The surface this binder covers is a patch of strands and neighbouring loops, with acidic side chains among hydrophobic ones, on a phosphoesterase from unclassified Acidobacteriota. The binder is an antibody Fv. All structures and binding effects described here are computed, not measured.

The target, possibly one domain of the full protein: MTSGTPRLVGVISDTHGKLDERIPALFQSVYRIIHAGDIGDEDLIWQLESIAPVIAVRGNNDSPKMCFPRERMVVLENKTFYIRHQFATIEKMTPAQKRIIEERMPEAVIFGHSHKAYVDEWRGTLLFNPGGAGPKRFNLPRTVGLLTLHEDHIEPHIINLEDSFQF

The starting design: VH: EVQLLESGGGLVQPGGSLRLSCAASGFISILDAMMWVRQAPGKGLEWVSSIRDGGALIFYADTVKGRFTISRDNSKNTLYLQMNSLRAEDTAVYYCARTEPLTNSYFAYWGQGTLVTVSS VL: QSALTQPASVSGSPGQSITISCTGTSSDIGRRNLVSWYQQHPGKAPKLMIYDVSKRPSGVSNRFSGSKSGNTASLTISGLQAEDEADYYCSSLGSFTRYVFGTGTKVTVL

Here is the predicted structure of the unmutated complex.
């Protein structure tokens, strides 16, 4: 596979039924959107689909009747992504979570739950939480993520929804 | 053309505090990484801290974590480094540096540095 | 954070080629192509010479080239000239969040 222009992936989590009006513009150039759970309202996924195809998992606060699995493993631009709403930072990973990375060796783990943006790496795997994009919680900023898929790495970014800057 | 100009260096006693500034000119994307890199006299380069995505992502070298605070005033295109609990080993020229837009892999633009001396 | 290992010094005569090595771990160098090289003359700020292992920024002479094999990156300066006398540092983005520099190499032109 050869590409002259890296592809962008939008990453959003913990919307809890609210899609911020700025998100369509922020994601206008992405070719895929990952929703890492706690969607709140399935209609929100259809709104995101008008921007780009959506890959979603359900979170701990989503109805078990939602048609999304609790976890997914997907390949985007020859990179493997493991998506699960509840995962942990390096300091708090359980043995079971470490085994997922050691055995499956994804390029990235995409998660949510804490509403706190997080970017780090463990054993070559990007650990990425885009933060919460829904109603403001615990005085945390409301954020989304963008991932640039380069040939040999993933470049992560966190975008604060209250910022007015252009790309 | 991006230009970076550091200020705020000087002589300070151990245990003291100092605040460095780095004024950036030209257009700066919210996605750009800005960072501090230091060089002790006669020694090599050492990454100190970086700030990305307008302030949403902040990282520190272990040697300064808990003592130094990086911040950015996006309206003034200015980067700061608040240095507390200074030690003799913090004596160095402190450079402000910046990546190219949409990449974090290398330091494309550098200021000329500001000297911090921590001495009794 | 362990620095990347470079030789303390390398020397050559005008017109010769020299190579500077930069050795790290698989996580620092081997897994990714995110190595850069910087030239620093005395009293001056570093200048980017090579990025992403082998790419040159605009304005950098094609006498400077970079490569990588395993956990070792290399900077080669061909056609050595007096102005190439400087300190050279490699750097990597070993994780998505942290940078590491090499120990530095003094290049002397004889």

Each chain is numbered sequentially, rather than by an antibody scheme. Each mutant is made from the running best and compared with it.

Problem: What does T to V at light-chain position 97, in CDR-L3, do?

Solution: Predicted affinity increases. Valine rests against target V119 and D120 just as threonine does, although heavy-chain T103 loses its backbone hydrogen bond to target E155. Replacing a hydroxyl with a methyl probably suits the nonpolar V119. This mutant becomes the running best.

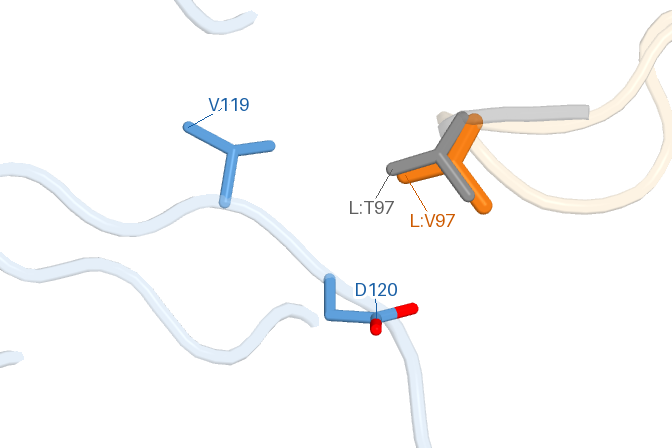
T to V at light-chain position 97 beside target V119 and D120, with the old side chain gray, the new one orange and target residues blue. These views use one predicted model apiece and draw its polar contacts as dashes; the text follows the consensus of the predictions, so the two can differ.

Problem: How does D to Q at heavy-chain position 53, in CDR-H2, fare?

Solution: It comes out far behind in the prediction and is dropped. Aspartate lies against target H157 and I158, hydrogen-bonding to the histidine and to the I158 backbone. The glutamine mutant cannot be placed with confidence, so any reason is tentative, but the longer side chain may not fit.

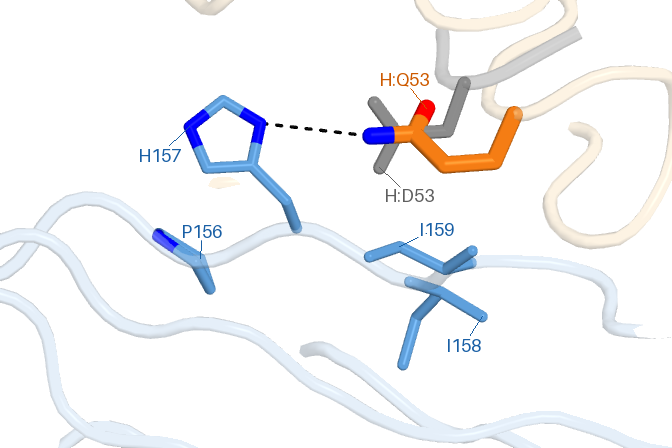
D to Q at heavy-chain position 53, with target P156, H157, I158 and I159.

Problem: What follows from F to Y at light-chain position 96, in CDR-L3?

Solution: The mutation is predicted to be helpful and is kept. The ring still nestles against target E121, L126, I154 and P156, and the new hydroxyl can hydrogen-bond to the I154 backbone. Several backbone bonds shift, but satisfying a polar group beside a hydrophobic patch plausibly explains the gain.

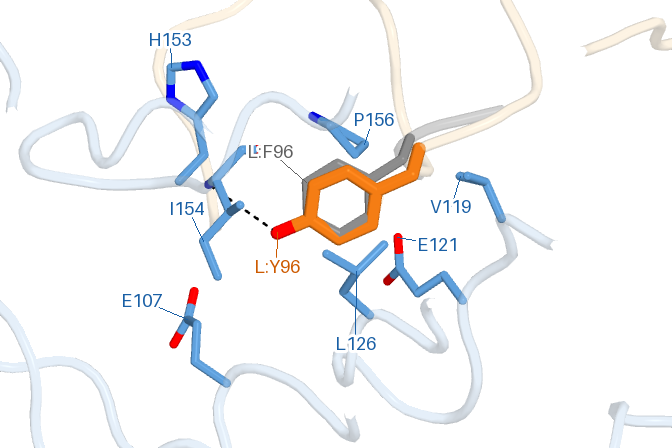
F to Y at light-chain position 96, among target residues including E121, L126, I154 and P156.

Problem: What happens with L to M at heavy-chain position 102, in CDR-H3?

Solution: Predicted affinity is essentially unchanged, and the running best stands. Leucine leans on target F167, whereas methionine only grazes target E155 and H157. The F167 contact seems to contribute little.

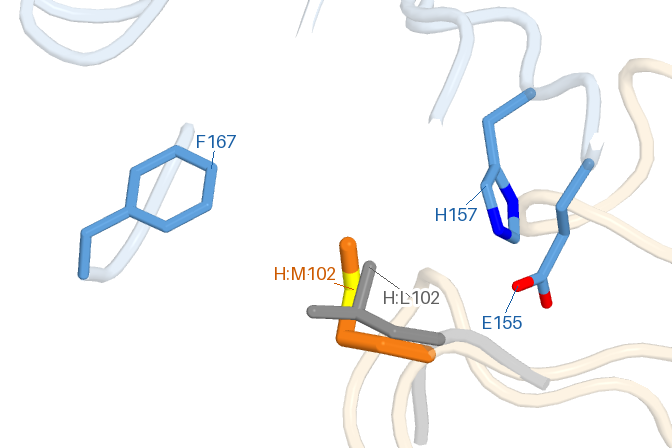
L to M at heavy-chain position 102, with target E155, H157 and F167.

Problem: What is the effect of R to S at heavy-chain position 52, in CDR-H2, together with N to Q at light-chain position 33, in CDR-L1?

Solution: The pair is predicted to be very harmful and is discarded. The arginine only brushes target V119 and P156, while the asparagine sits against target D152 and hydrogen-bonds to it. Neither replacement holds a lasting contact, and light-chain S95 and V97 come away from the target too. This mutant alone cannot divide the blame.

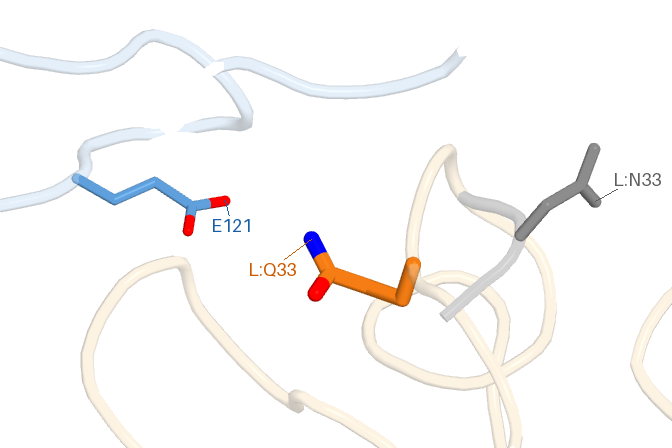
N to Q at light-chain position 33 with target E121, the old binder laid onto the new pose.

Problem: How does D to A at heavy-chain position 53 fare alongside F to Y at heavy-chain position 59?

Solution: The mutant comes out about level in the prediction and is not adopted. Alanine gives up aspartate's hydrogen bonds but still touches target I158, and its backbone bonds to target N160. Tyrosine hydrogen-bonds to the backbone of target V119, which phenylalanine merely skims. Position 53 may accept a small residue more readily than glutamine, or the tyrosine may offset a loss.

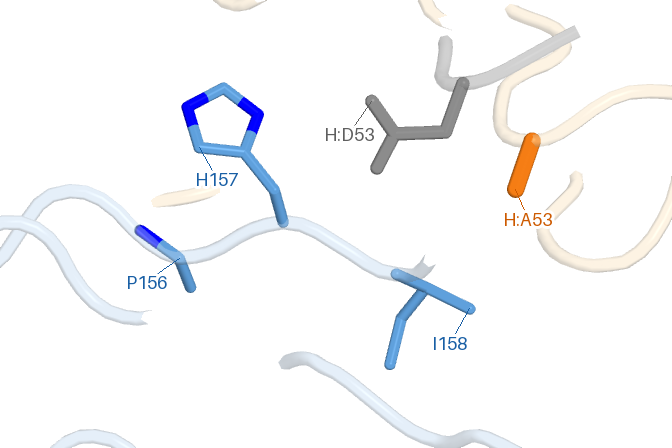
D to A at heavy-chain position 53, with target P156, H157 and I158.

Problem: What does R to N at heavy-chain position 52 do?

Solution: Predicted affinity decreases sharply, so arginine stays. Asparagine makes no persistent contact, and arginine's light touch on target V119 and P156 hardly explains so large a loss. Its reach and positive charge may matter on this acidic surface.

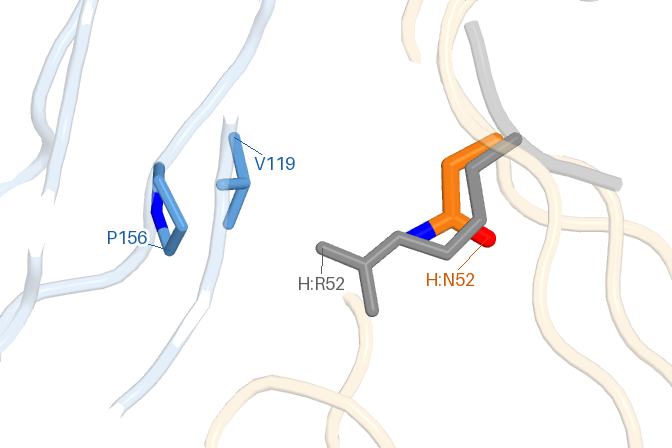
R to N at heavy-chain position 52, with target V119 and P156.

Problem: And N to T at light-chain position 33?

Solution: This mutant falls behind in the prediction and is set aside. The hydrogen bonds to target D152 vanish, as does the salt bridge from light-chain R31 to target E121. Since neither threonine nor glutamine holds D152, asparagine's particular length and shape probably suit it.

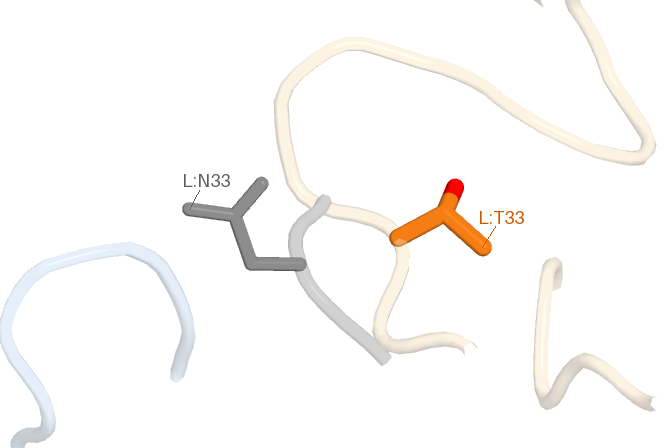
N to T at light-chain position 33, the old binder laid onto the new pose, with no target residue near enough to draw.

Problem: What comes of Y to G at light-chain position 96?

Solution: The mutation is predicted to be severely harmful, and tyrosine is retained. Glycine makes only a backbone hydrogen bond to target E121, leaving target L126, I154 and P156 without the ring. New polar contacts elsewhere, including a salt bridge from light-chain R98 to target D120, apparently cannot replace that packing.

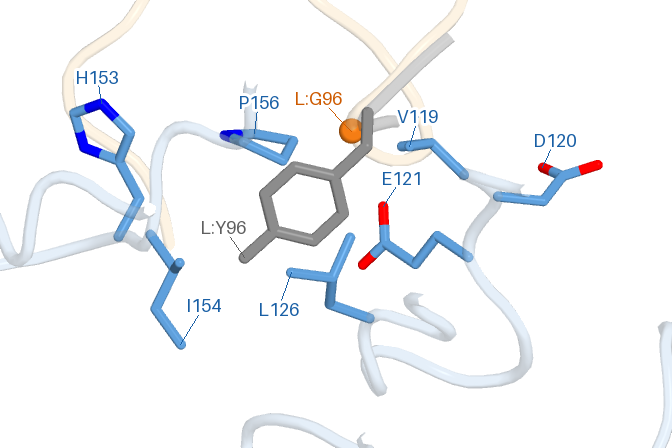
Y to G at light-chain position 96, with target E121, L126, I154 and P156.

Problem: How does S to R at light-chain position 95, in CDR-L3, turn out?

Solution: Predicted affinity decreases, and serine stays. Serine simply rests on target E121. Arginine adds a hydrogen bond to that residue's backbone and a salt bridge to target D120, while light-chain R31 loses its bridge to E121. These contacts do not clearly explain the loss, though crowding is possible.

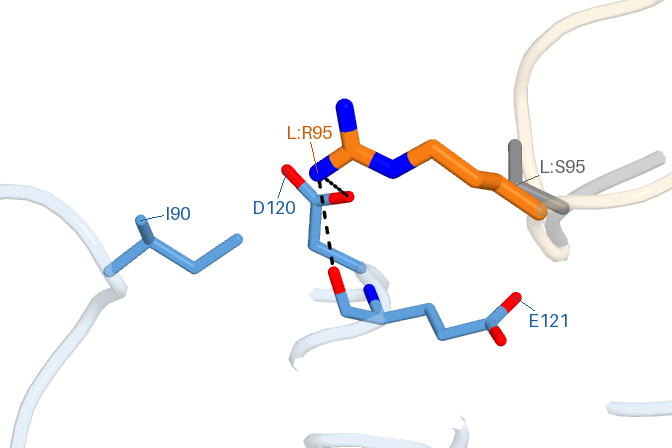
S to R at light-chain position 95, with target I90, D120 and E121.

Problem: What is the result of L to F at heavy-chain position 57, in CDR-H2?

Solution: The prediction puts it far behind, and it is rejected. Leucine fits against target V119 and I158. Phenylalanine touches these and also target A117 and Y118, so lost contact is not the explanation. The rigid ring may be too bulky here.

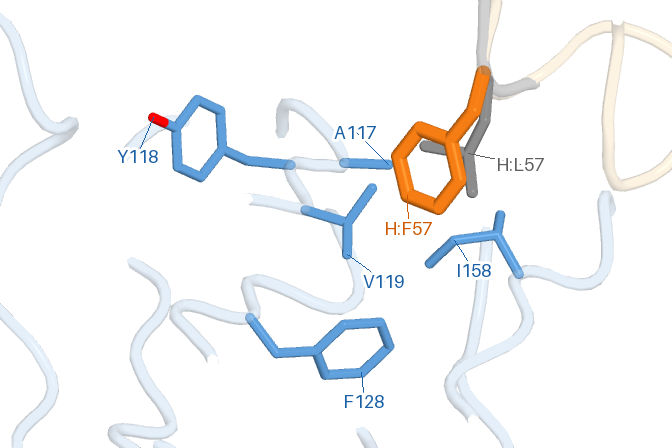
L to F at heavy-chain position 57, with target A117, Y118, V119 and I158.

Problem: What happens when A to I at heavy-chain position 56, in CDR-H2, accompanies L to R at light-chain position 93, in CDR-L3?

Solution: The mutant comes out ahead in the prediction and becomes the running best. Alanine touches only target I158, while isoleucine also reaches target P141 and N160. Leucine has no stable partner, while arginine forms a salt bridge with target E155. Heavy-chain T103 and N104 lose backbone bonds to E155, and heavy-chain R52 gains a bond to the target P156 backbone. Fuller packing and charge pairing could both help, but neither mutation is tested alone.

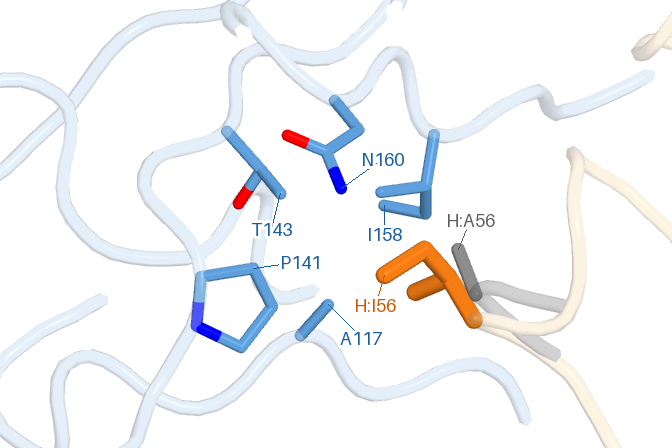
A to I at heavy-chain position 56, with target P141, I158 and N160.

Problem: What does Y to E at light-chain position 96 do?

Solution: It is predicted to be harmful and is not kept. Glutamate still touches target L126 and P156, but loses both the packing and the hydrogen bond at target I154. It also brings a negative charge close to target E121, which probably repels it.

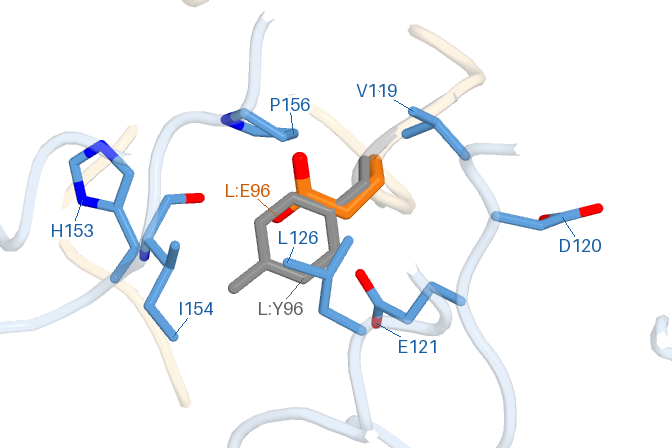
Y to E at light-chain position 96, with target E121, L126, I154 and P156.

Problem: How does R to K at heavy-chain position 52 fare with S to L at light-chain position 95?

Solution: Predicted affinity decreases, so neither is carried forward. In the running best, the arginine now forms a salt bridge with target E155 and bonds to the target P156 backbone, and lysine does the same. Leucine, like serine, lies against target E121. Light-chain R31 loses its bridge to E121 and heavy-chain N104 its packing on E155, but the cause cannot be assigned to either mutation.

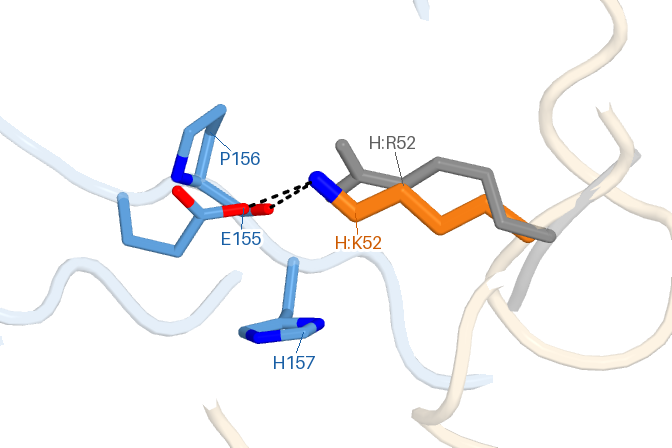
R to K at heavy-chain position 52, with target E155, P156 and H157.

Problem: What about R to K at light-chain position 31, in CDR-L1?

Solution: The mutation is predicted to be harmless but brings no gain, so arginine remains. Lysine gives up the salt bridge to target E121 and only skims target G124 and D152. That bridge therefore seems dispensable, at least while a positive charge stays nearby.

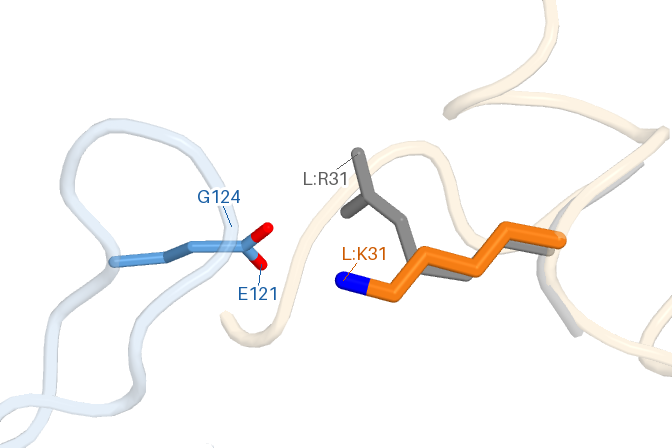
R to K at light-chain position 31, with target E121 and G124.

Problem: What follows from Y to W at light-chain position 96?

Solution: Tryptophan comes out behind in the prediction and is dropped. It keeps contact with target E121, L126 and I154 and adds H153, but loses P156 and the hydrogen bond to the I154 backbone. The site appears to prefer tyrosine's shape and hydroxyl to a larger ring.

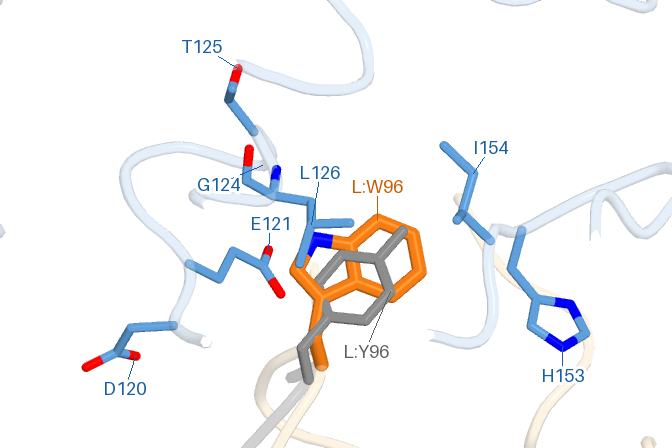
Y to W at light-chain position 96, with target E121, L126, H153 and I154.

Problem: What is the effect of N to S at heavy-chain position 104, in CDR-H3, with L to Q at light-chain position 34, in CDR-L1?

Solution: Predicted affinity barely moves, and the running best is unchanged. Serine, like asparagine, hydrogen-bonds to target E155. Glutamine preserves leucine's contact with target H153 and adds a hydrogen bond. Meanwhile, light-chain R31 and R93 lose their salt bridges, so gains and losses may cancel.

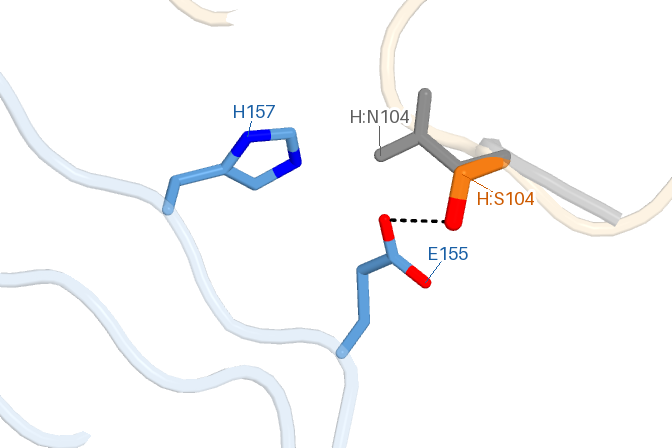
N to S at heavy-chain position 104, with target E155 and H157.

The best design overall carries A to I at heavy-chain position 56, and L to R, F to Y and T to V at light-chain positions 93, 96 and 97. It comes out far ahead of the start in the prediction, with a confidently modelled interface.

Its sequence: VH: EVQLLESGGGLVQPGGSLRLSCAASGFISILDAMMWVRQAPGKGLEWVSSIRDGGILIFYADTVKGRFTISRDNSKNTLYLQMNSLRAEDTAVYYCARTEPLTNSYFAYWGQGTLVTVSS VL: QSALTQPASVSGSPGQSITISCTGTSSDIGRRNLVSWYQQHPGKAPKLMIYDVSKRPSGVSNRFSGSKSGNTASLTISGLQAEDEADYYCSSRGSYVRYVFGTGTKVTVL

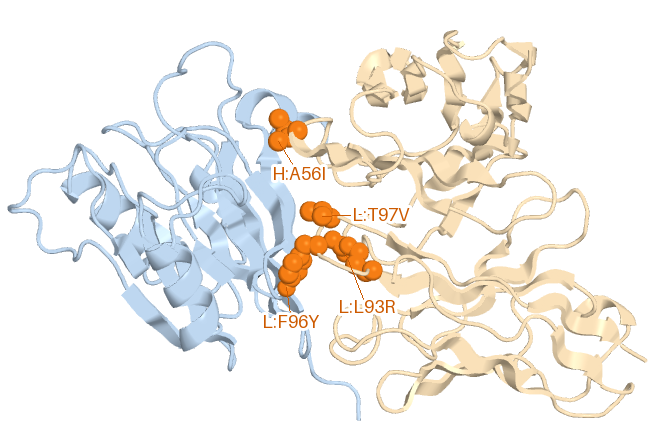
The whole final complex, with the target pale blue, the binder pale orange and the side chains that differ from the start as orange spheres.

The predictions favor a binder with well-fitted packing on this target's strands. At light-chain position 96 they favor tyrosine, covering target L126, I154 and P156 and bonding to the I154 backbone. Valine at light-chain position 97 and leucine at heavy-chain position 57 suit target V119. Isoleucine at heavy-chain position 56, beside target I158, is favored jointly with arginine at light-chain position 93, facing target E155.

Among polar residues, the predictions favor arginine at heavy-chain position 52, also facing E155, and asparagine at light-chain position 33 for target D152. Aspartate at heavy-chain position 53 suits target H157, although alanine is tolerated alongside tyrosine at heavy-chain position 59.

They disfavor glycine, glutamate or tryptophan at light-chain position 96, arginine at light-chain position 95, short side chains at heavy-chain position 52, glutamine at heavy-chain position 53 and phenylalanine at heavy-chain position 57. Extra contacts or positive charges do not by themselves raise predicted affinity: the side chain also has to fit.